# Mutating a helical minibinder against ribosomal protein S6

Target, ribosomal protein S6 from Naviculales (possibly a single domain of it): MSKKYTIKIPKDISLIYCTKKKIITFFGPKSSQSLKLKVNIFINNIEKIIKVSSLPFSTISNNEKKKIKAIQGTTVALLKQILTEISTVIYKKLKIVGVSYRALIEESFDNQLLLLKLGFSHLIYFRISNKLSLFCKKRTQLFVSSNSYQDVTHTAAIIRNLKSPEPYKGKGILYENEKILLKVGKKI

Starting minibinder, 66 residues: DDDEYFEELRQFAREKAQALLENDDDPELAYQFLNAIKREFRKFGMDEAAKIVEEEVKEVLEEHRQ

The predicted pose of the binder on its target:
Amino acid sequence: MSKKYTIKIPKDISLIYCTKKKIITFFGPKSSQSLKLKVNIFINNIEKIIKVSSLPFSTISNNEKKKIKAIQGTTVALLKQILTEISTVIYKKLKIVGVSYRALIEESFDNQLLLLKLGFSHLIYFRISNKLSLFCKKRTQLFVSSNSYQDVTHTAAIIRNLKSPEPYKGKGILYENEKILLKVGKKI
Amino acid sequence: DDDEYFEELRQFAREKAQALLENDDDPELAYQFLNAIKREFRKFGMDEAAKIVEEEVKEVLEEHRQ
């Protein structure tokens, strides 16, 4: 087979292929992603290689069978994209600053629930989409991770806006490298 | 066929969870792995696969606590 349709699998990525449903799932260091296939593939686990054939499954439409070369090329591109995305950890770190401000994460019904104590008279509950993962260290450091940069940045912004940093003591939720000009001690 | 796939998946989930716990002393990474995989499988309607991964990771986490 041509090297054009051969994909090398990185050492730190595992895969499992469901031949019945024609779904291949890749597992990276901290993420996973799946793809439903329309053409046959050949997996060599010893050499860590996937070869994408032009042999369609019987379940694809006759119209798609006529476009099989394009589908073969698209399949190669999607597999390469998945391997790139799961090899790269995409996350943003948030800091919670304030006396007695804390974060906890609980799992509820296949979703993560973020509980925030931010000095309000009530706890703040934030449900995380199943497309994202939250991780909390020392109750003050939050990591938002996903396979999508757009999703990570959007969710991080929402969480930061739950308690934007105030200008006198800098209490609130900050991005990792966020610098705040504090008013106290800045007199004319 | 299906049995072979599910047995391979079960073995993989167990090995991965054990490796995460050995490398980091942090069971939260094993829960992150579990939840990410559950979400991916359910996205494709593979609920039995998601259940198998959940079962194996929970067993590994329970063994680790002891």
């Amino acid at each position: 087979m041509s090297k054009k349709y051969t994909i090398k699998i990185p050492k730190d990525i595992s895969l499992i292929y469901c031949t019945k449903k024609k779904i291949i799932t890749f597992f990276g260091p901290k993420s996973s992603q799946s793809l439903k296939l329309k053409v046959n593939i050949f997996i060599n686990n010893i050499e860590k290689i996937i070869k994408v054939s032009s042999l369609p499954f019987s379940t694809i439409s006759n119209n798609e069978k006529k476009k099989i070369k394009a589908i073969q090329g698209t399949t190669v591109a999607l597999l390469k994209q998945i391997l790139t995305e799961i090899s790269t950890v995409i996350y943003k770190k948030l800091k919670i600053v304030g006396v007695s401000y804390r974060a906890l994460i609980e799992e509820s019904f296949d979703n993560q629930l973020l509980l925030l104590k931010l000095g309000f008279s009530h706890l703040i509950y934030f449900r995380i989409s199943n497309k994202l993962s939250l991780f909390c260290k020392k109750r003050t450091q939050l990591f938002v991770s996903s396979n999508s940069y757009q999703d990570v940045t959007h969710t991080a912004a929402i969480i930061r806006n739950l308690k934007s940093p105030e200008p006198y003591k800098g209490k609130g939720i900050l991005y990792e490298n966020e610098k705040i000009l504090l008013k106290v001690g800045k007199k004319i | 066929d299906d049995d072979e796939y599910f047995e391979e998946l079960r073995q993989f989930a167990r090995e991965k969870a054990q490796a995460l716990l050995e490398n980091d002393d942090d069971p939260e990474l094993a829960y992150q792995f579990l939840n990410a995989i559950k979400r991916e499988f359910r996205k494709f309607g593979m609920d039995e696969a998601a259940k198998i991964v959940e079962e194996e990771v929970k067993e590994v986490l329970e063994e680790h606590r002891q």

The site lay mostly on the target's β-strands. One part included Ile16, Cys18, Ile23 and Phe27, followed in sequence by a polar stretch from Lys30 to Ser34. Another combined the aromatic Tyr91, Phe135 and Phe143 with the charged Lys93, Glu107, Asp110 and Lys137.

All structures and binding outcomes here were computed, and none was measured. Every mutation was made on the binder, each design starting from the best one so far, called the template.

## The binder's helices 1 and 2

When Tyr5→Arg + Asn35→Tyr + Arg42→Phe was modeled, the complex with the target was destabilized. The design removed an aromatic ring from helix 1 and added rings to helix 2. Neither it nor the starting binder could be placed reliably on the target, so contacts offered no explanation.

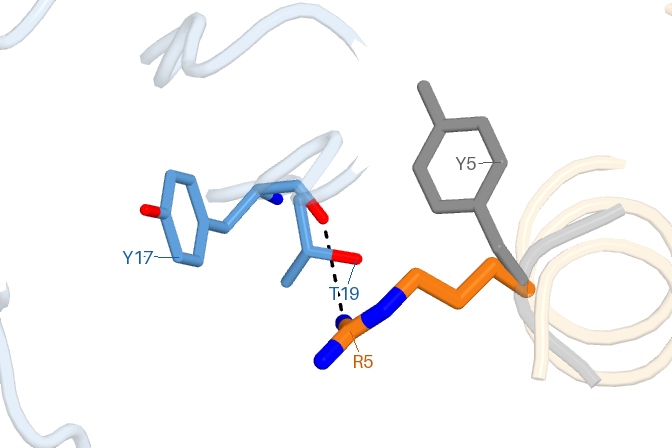
Tyr5→Arg near target Tyr17 and Thr19, with the old binder laid onto the new pose, the old side chain gray, the new one orange and target residues blue. In every panel, a dashed line is a polar contact in that particular model; only those that persist from model to model count as bonds in the text.

The Leu9→Asn variant was predicted to be a worse binder than the template. Its position on the target was also uncertain. Asparagine is more polar than leucine and less suited to a helix, and either property may have mattered in helix 1.

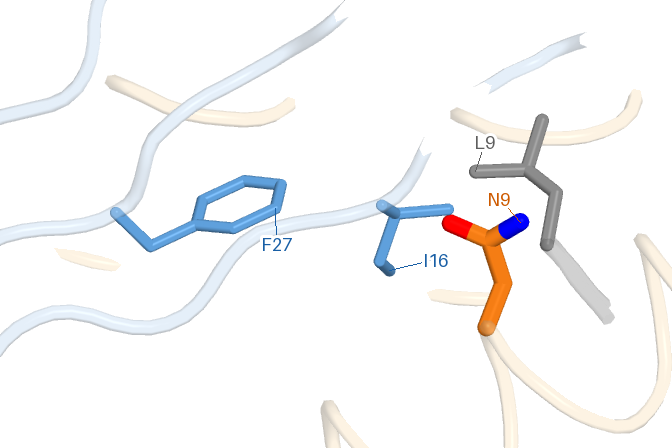
Leu9→Asn with target Ile16 and Phe27.

Our calculations indicated that Leu9→Asp + Asp26→Glu + Glu40→Asn disfavored complex formation. The mutations added a charge to helix 1, lengthened an acidic loop residue and removed a charge from helix 2. There was again no dependable pose to interpret, and the starting sequence remained the template.

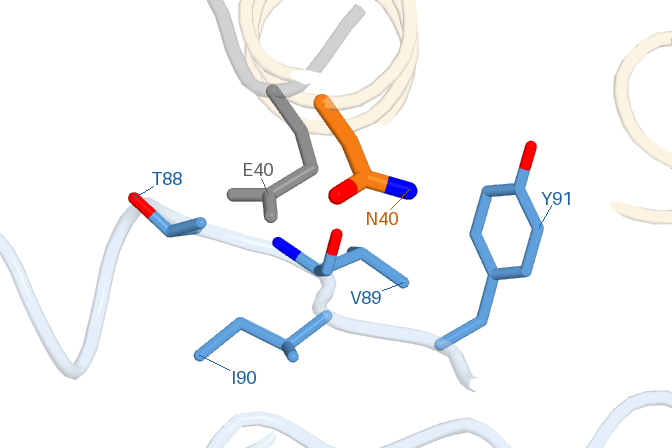
Glu40→Asn near target Thr88, Val89, Ile90 and Tyr91, with the old binder laid onto the new pose.

Asn35→His + Ile37→Val on the binder raised predicted binding over the template. The binder now took up a defined position, with Val37 in helix 2 resting against target Phe27 and His35 just grazing target Glu107. Valine keeps isoleucine's branched, nonpolar character with one carbon fewer, which may have let the helix settle against the ring, although neither mutation was tested alone. Both were carried forward.

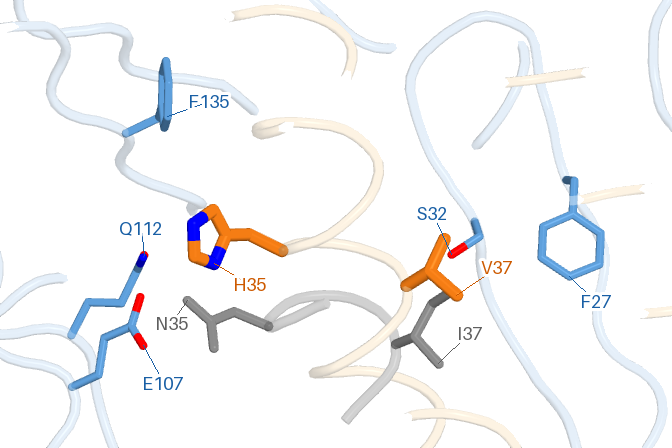
Ile37→Val + Asn35→His with target Phe27, Ser32, Glu107, Gln112 and Phe135.

## Around target Lys137, Ile16 and Ile23

When Asp26→Tyr + Glu28→Ile was modeled on this new template, the complex was destabilized. Binder Asp26, in the loop between helices 1 and 2, had formed a salt bridge with target Lys137, and binder Glu28 had lain against the same lysine. The variant could not be placed with confidence. Replacing both acids with uncharged, largely hydrophobic groups probably suited this positive spot poorly.

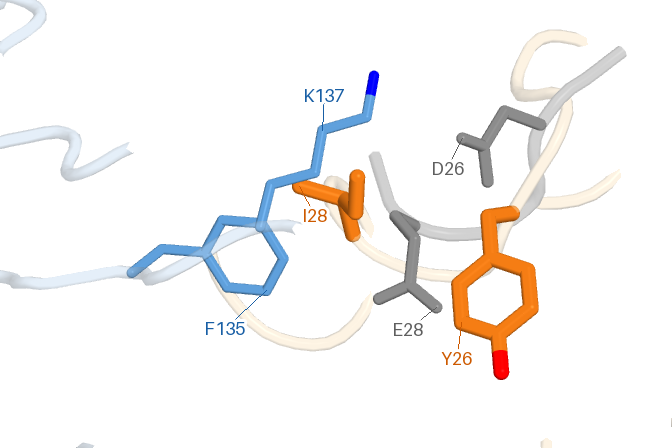
Glu28→Ile + Asp26→Tyr with target Phe135 and Lys137.

The Tyr5→Trp + Leu9→Ile + Met46→Glu variant was predicted to be a far worse binder than the template. Binder Tyr5 had covered target Ile16, Tyr17 and Cys18, with binder Leu9 also meeting that isoleucine. From a loop, binder Met46 had reached target Cys18 and Ile23. The defined pose disappeared, perhaps because a larger ring, altered branching and a new charge together disturbed this mostly nonpolar patch.

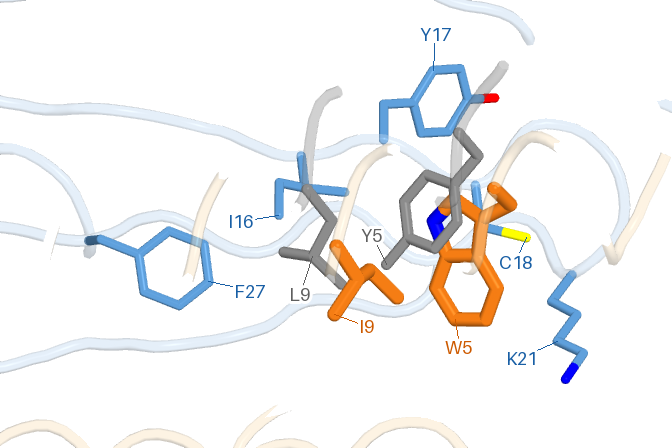
Tyr5→Trp + Leu9→Ile with target Ile16, Tyr17, Cys18, Lys21 and Phe27.

Our calculations indicated that Glu40→Lys + Phe41→Leu + Phe44→Leu strongly disfavored complex formation. In helix 2, Glu40 had contacted target Ser32 and Gln33 and hydrogen-bonded to the backbone of target Ser34. Binder Phe41 had rested on target Thr25, while binder Phe44 spanned target Ile23, Ser34, Leu35 and Lys36. No reliable arrangement survived. The charge reversal and the smaller hydrophobic side chains were both plausible causes.

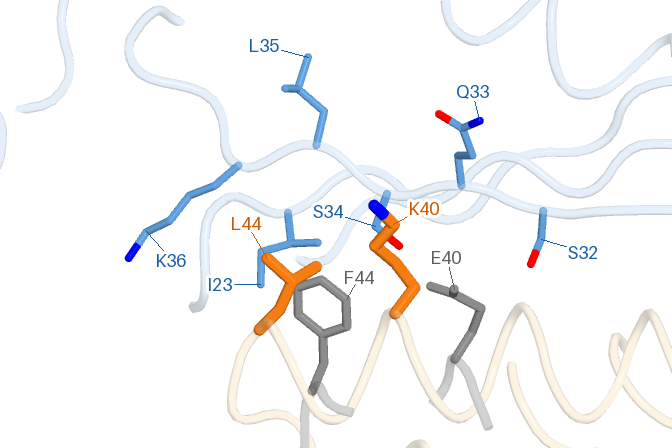
Phe44→Leu + Glu40→Lys with target Ile23 and Ser32 through Lys36.

Glu28→Gln on the binder left predicted binding about level with the template. This helix 2 side chain traded its contact with target Lys137 for one with target Phe135. The neutral amide's similar showing suggested that a charge at position 28 was dispensable in this template, where binder Asp26 was available to pair with the lysine. The mutation was not kept.

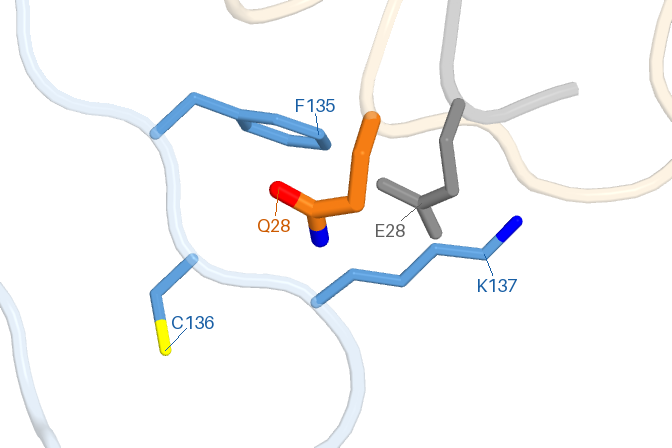
Glu28→Gln with target Phe135, Cys136 and Lys137.

## Helix 1 and the polar contacts of helix 2

When Lys16→Gly was modeled, the complex was greatly destabilized. Binder Lys16 had hydrogen-bonded to the backbone of target Gly28, and without it the pose became uncertain. Glycine has no side chain to make that bond and also tends to loosen helices, so the loss could have reflected both the missing contact and a less stable helix 1.

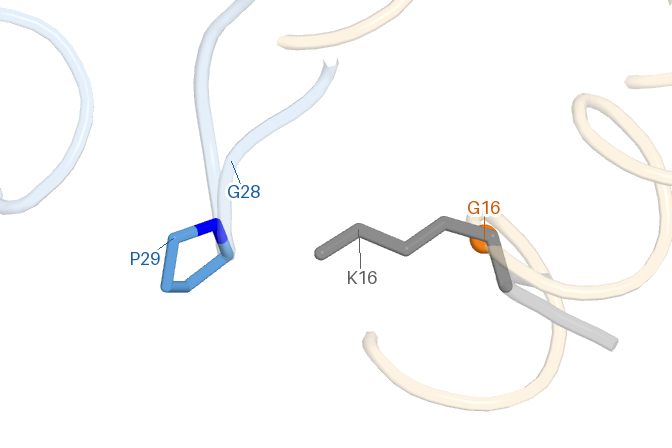
Lys16→Gly with target Gly28 and Pro29.

The Phe12→Arg + Arg39→Val + Phe41→Trp variant was computed to be a much poorer binder than the template. Binder Phe12 had lain across target Ser14, Ile16 and Phe27, binder Arg39 had hydrogen-bonded to target Gln112, and binder Phe41 had met target Thr25. The design put a charge at a largely nonpolar contact, removed a hydrogen-bond donor and enlarged a ring. Any of these might have explained why it found no settled position.

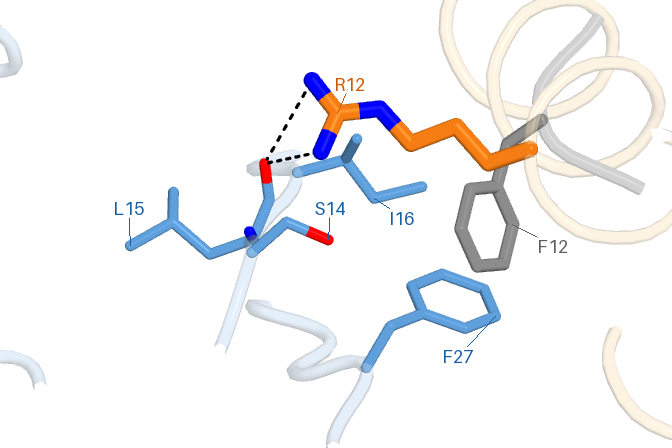
Phe12→Arg with target Ser14, Leu15, Ile16 and Phe27.

Our calculations indicated that Tyr5→Phe disfavored complex formation. Only a hydroxyl was removed from the ring that had covered target Ile16, Tyr17 and Cys18, yet the placement became unreliable. No hydrogen bond to the target had been seen for this tyrosine, so the contacts did not explain the preference.

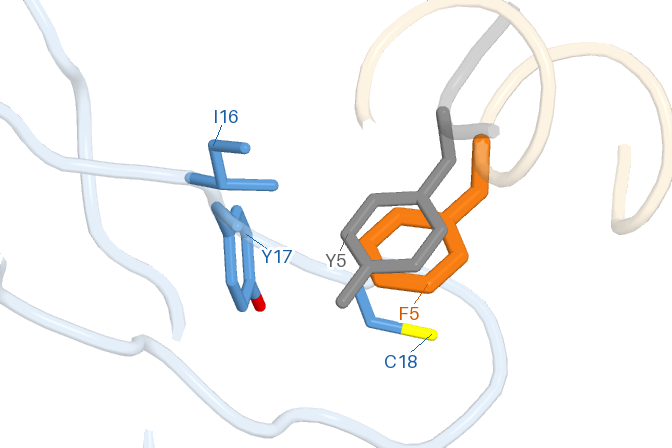
Tyr5→Phe with target Ile16, Tyr17 and Cys18.

Leu9→Ile + Phe12→Trp + Gly45→Asp on the binder sent predicted binding sharply down. Binder Leu9 and Phe12 had shared target Ile16, and the backbone of binder Gly45 had hydrogen-bonded to target Lys21. The variant lacked a trustworthy pose. Tryptophan may have crowded the strand surface, or aspartate may have changed a loop shape that glycine allowed.

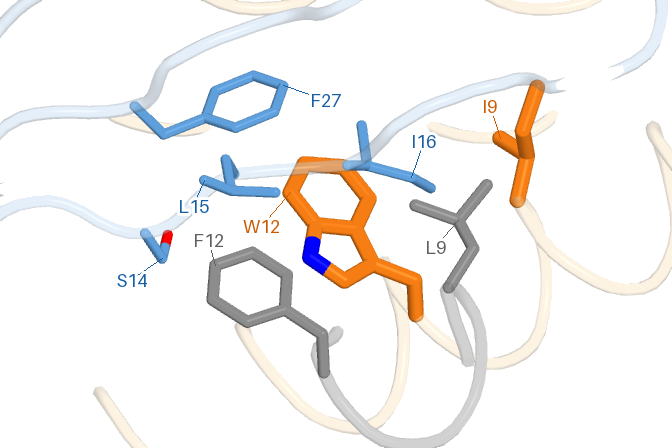
Phe12→Trp + Leu9→Ile with target Ser14, Leu15, Ile16 and Phe27.

When Asp2→Gln + Arg39→His + Met46→Ile was modeled, the complex was destabilized. In the template, Asp2 formed a salt bridge with target Lys20, Arg39 bonded to target Gln112, and Met46 lay against target Cys18 and Ile23. Glutamine lacks the charge, histidine has less reach and isoleucine is less flexible. With the new pose uncertain, these possible costs could not be separated.

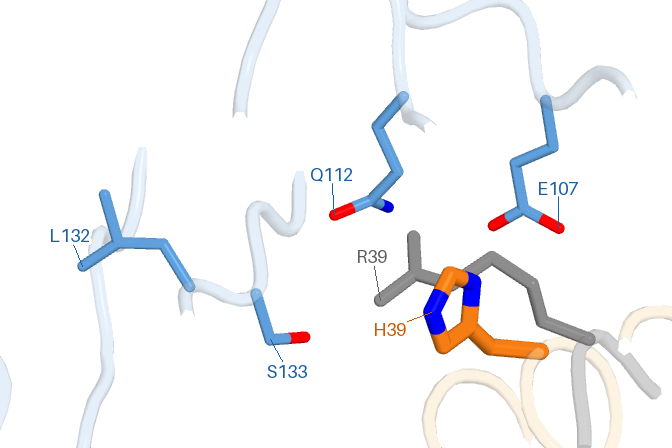
Arg39→His with target Glu107, Gln112, Leu132 and Ser133.

The Tyr5→Leu + Glu40→Val variant was predicted to bind far more weakly than the template. It gave up both the ring over target Ile16 through Cys18 and the glutamate that had bonded to the backbone of target Ser34, and no clear binding mode remained. Both positions had now fared poorly with several replacements, although only position 5 had been changed alone.

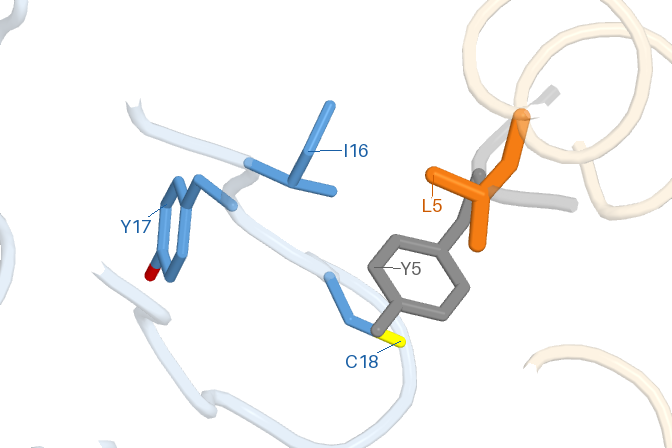
Tyr5→Leu with target Ile16, Tyr17 and Cys18.

Our calculations indicated that Phe12→Ile strongly favored complex formation. Binder Ile12 still touched target Ser14 and Phe27 but no longer reached target Ile16. Binder Leu9 and Lys16 both gained contact with target Phe27, and that lysine also bonded to the backbone of target Asp12. Packing was lost between binder Asp2 and target Lys20, and between binder Phe44 and target Leu35.

The smaller hydrophobic side chain probably let its helix 1 neighbors close around the target's ring. That reading also fitted the poor results of the designs carrying the larger arginine or tryptophan here. This design became the template.

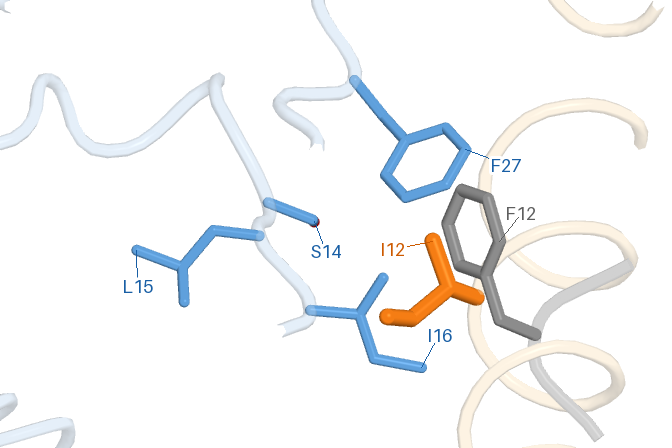
Phe12→Ile with target Ser14, Leu15, Ile16 and Phe27.

Ile12→Leu + Leu20→Met + Phe44→Met on the binder lowered predicted binding. Binder Leu12 retained target Ser14 and Phe27. Binder Leu20 had only brushed target Pro29 and Lys30, and methionine brushed just the proline. Binder Met44 kept target Ile23 and Ser34 and added target Lys36, while binder Phe33 lost target Lys30. Such modest shifts did not clearly explain the decline, though side-chain shape may have mattered.

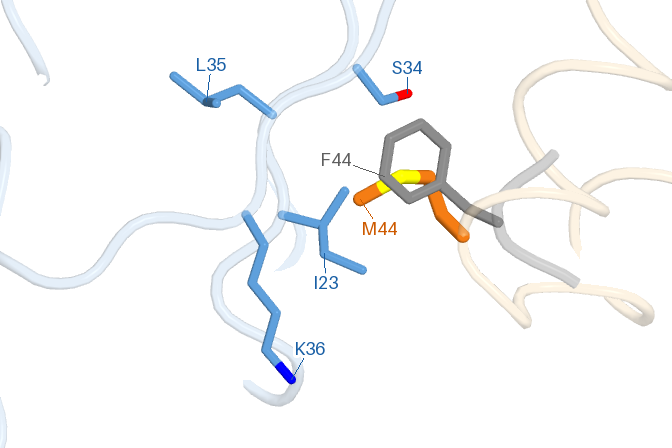
Phe44→Met with target Ile23, Ser34, Leu35 and Lys36.

## Helix 2 against the target's aromatic and charged residues

When Glu28→Asp + Tyr31→Glu + Gln32→Met was modeled, the complex was stabilized. In the current template, Glu28 formed a salt bridge with target Lys137 and touched target Phe143. Aspartate kept both contacts and also paired with target Lys93. Binder Glu31 preserved the tyrosine's contacts with target Phe135 and Lys137 and added a salt bridge to that lysine. Binder Met32 met target Tyr91, Phe135 and Phe143 as glutamine had, but with a less polar side chain.

Elsewhere, binder His35 gained a hydrogen bond to target Glu107, binder Arg39 gained one to the backbone of target Asp110, and binder Phe33 reached target Ser31. Binder Leu9 and Val37 lost target Ile16 and Ser32, respectively. Acids facing lysines and methionine among rings offered a plausible explanation, although no mutation could be credited individually. All three were carried forward.

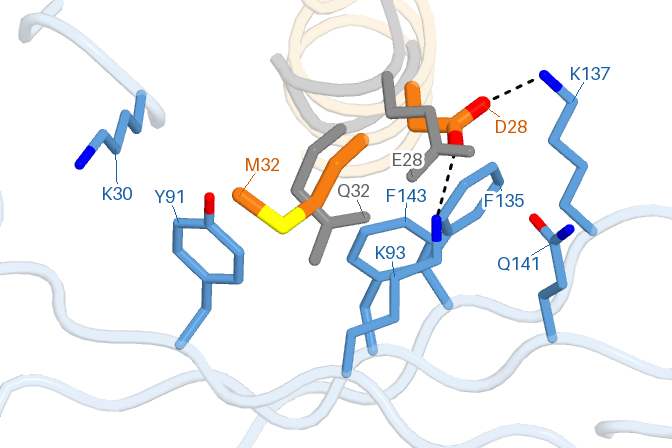
Glu28→Asp + Gln32→Met with target Tyr91, Lys93, Phe135, Lys137 and Phe143.

The Lys43→Arg variant was predicted to be about as good a binder as the template. Binder Lys43 had formed a salt bridge with target Asp110, whereas arginine only skimmed target Phe109 and Asp110. The exact pairing may have mattered little while a positive charge stayed near this loop. Lysine was retained.

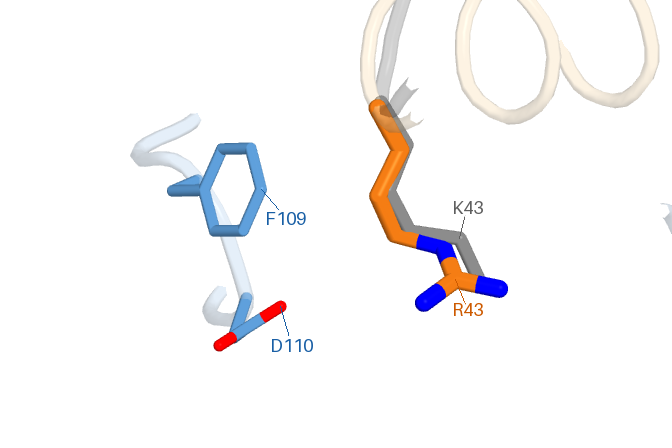
Lys43→Arg with target Phe109 and Asp110.

## The whole interface

The best design carried Phe12→Ile + Glu28→Asp + Tyr31→Glu + Gln32→Met + Asn35→His + Ile37→Val. It was predicted to bind far better than the starting binder, with a confidently modeled interface.

Its sequence: DDDEYFEELRQIAREKAQALLENDDDPDLAEMFLHAVKREFRKFGMDEAAKIVEEEVKEVLEEHRQ

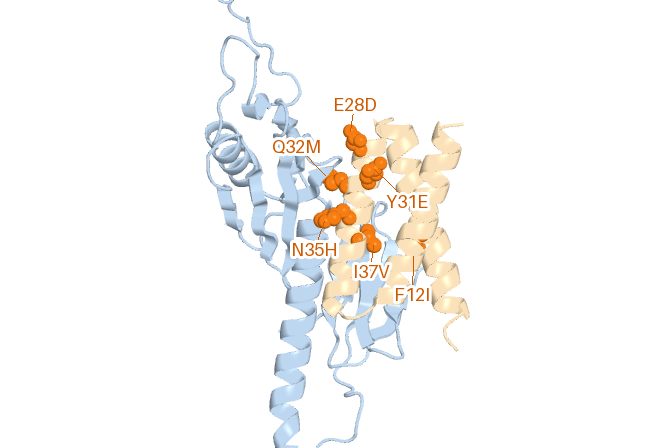
The whole final complex, with the target pale blue, the binder pale orange and side chains that differ from the start as orange spheres.

The predictions favored compact hydrophobic side chains around target Phe27. Binder Ile12 had the clearest support, and Leu9, Val37 and Phe41 of the binder met the same ring. Helix 1 also did best with tyrosine at position 5, over target Ile16 through Cys18, and lysine at position 16, reaching the target backbone.

Along helix 2 and the following loop, the evidence came mostly from combined mutations. The favored binder had acids at 28 and 31 for the target's lysines, methionine at 32 for its aromatic cluster, and His35, Arg39 and Glu40 as hydrogen-bond partners. Its nonpolar Phe44 and Met46 covered target Ile23, and its position 43 accepted either lysine or arginine.

The predictions argued against glycine at binder position 16 and against replacing binder Tyr5, even with phenylalanine. More tentatively, they disfavored polar residues at 9, bulky or charged ones at 12, removing the acids at 26 and 28 together, and substitutions at 39, 40, 41, 44 and 46.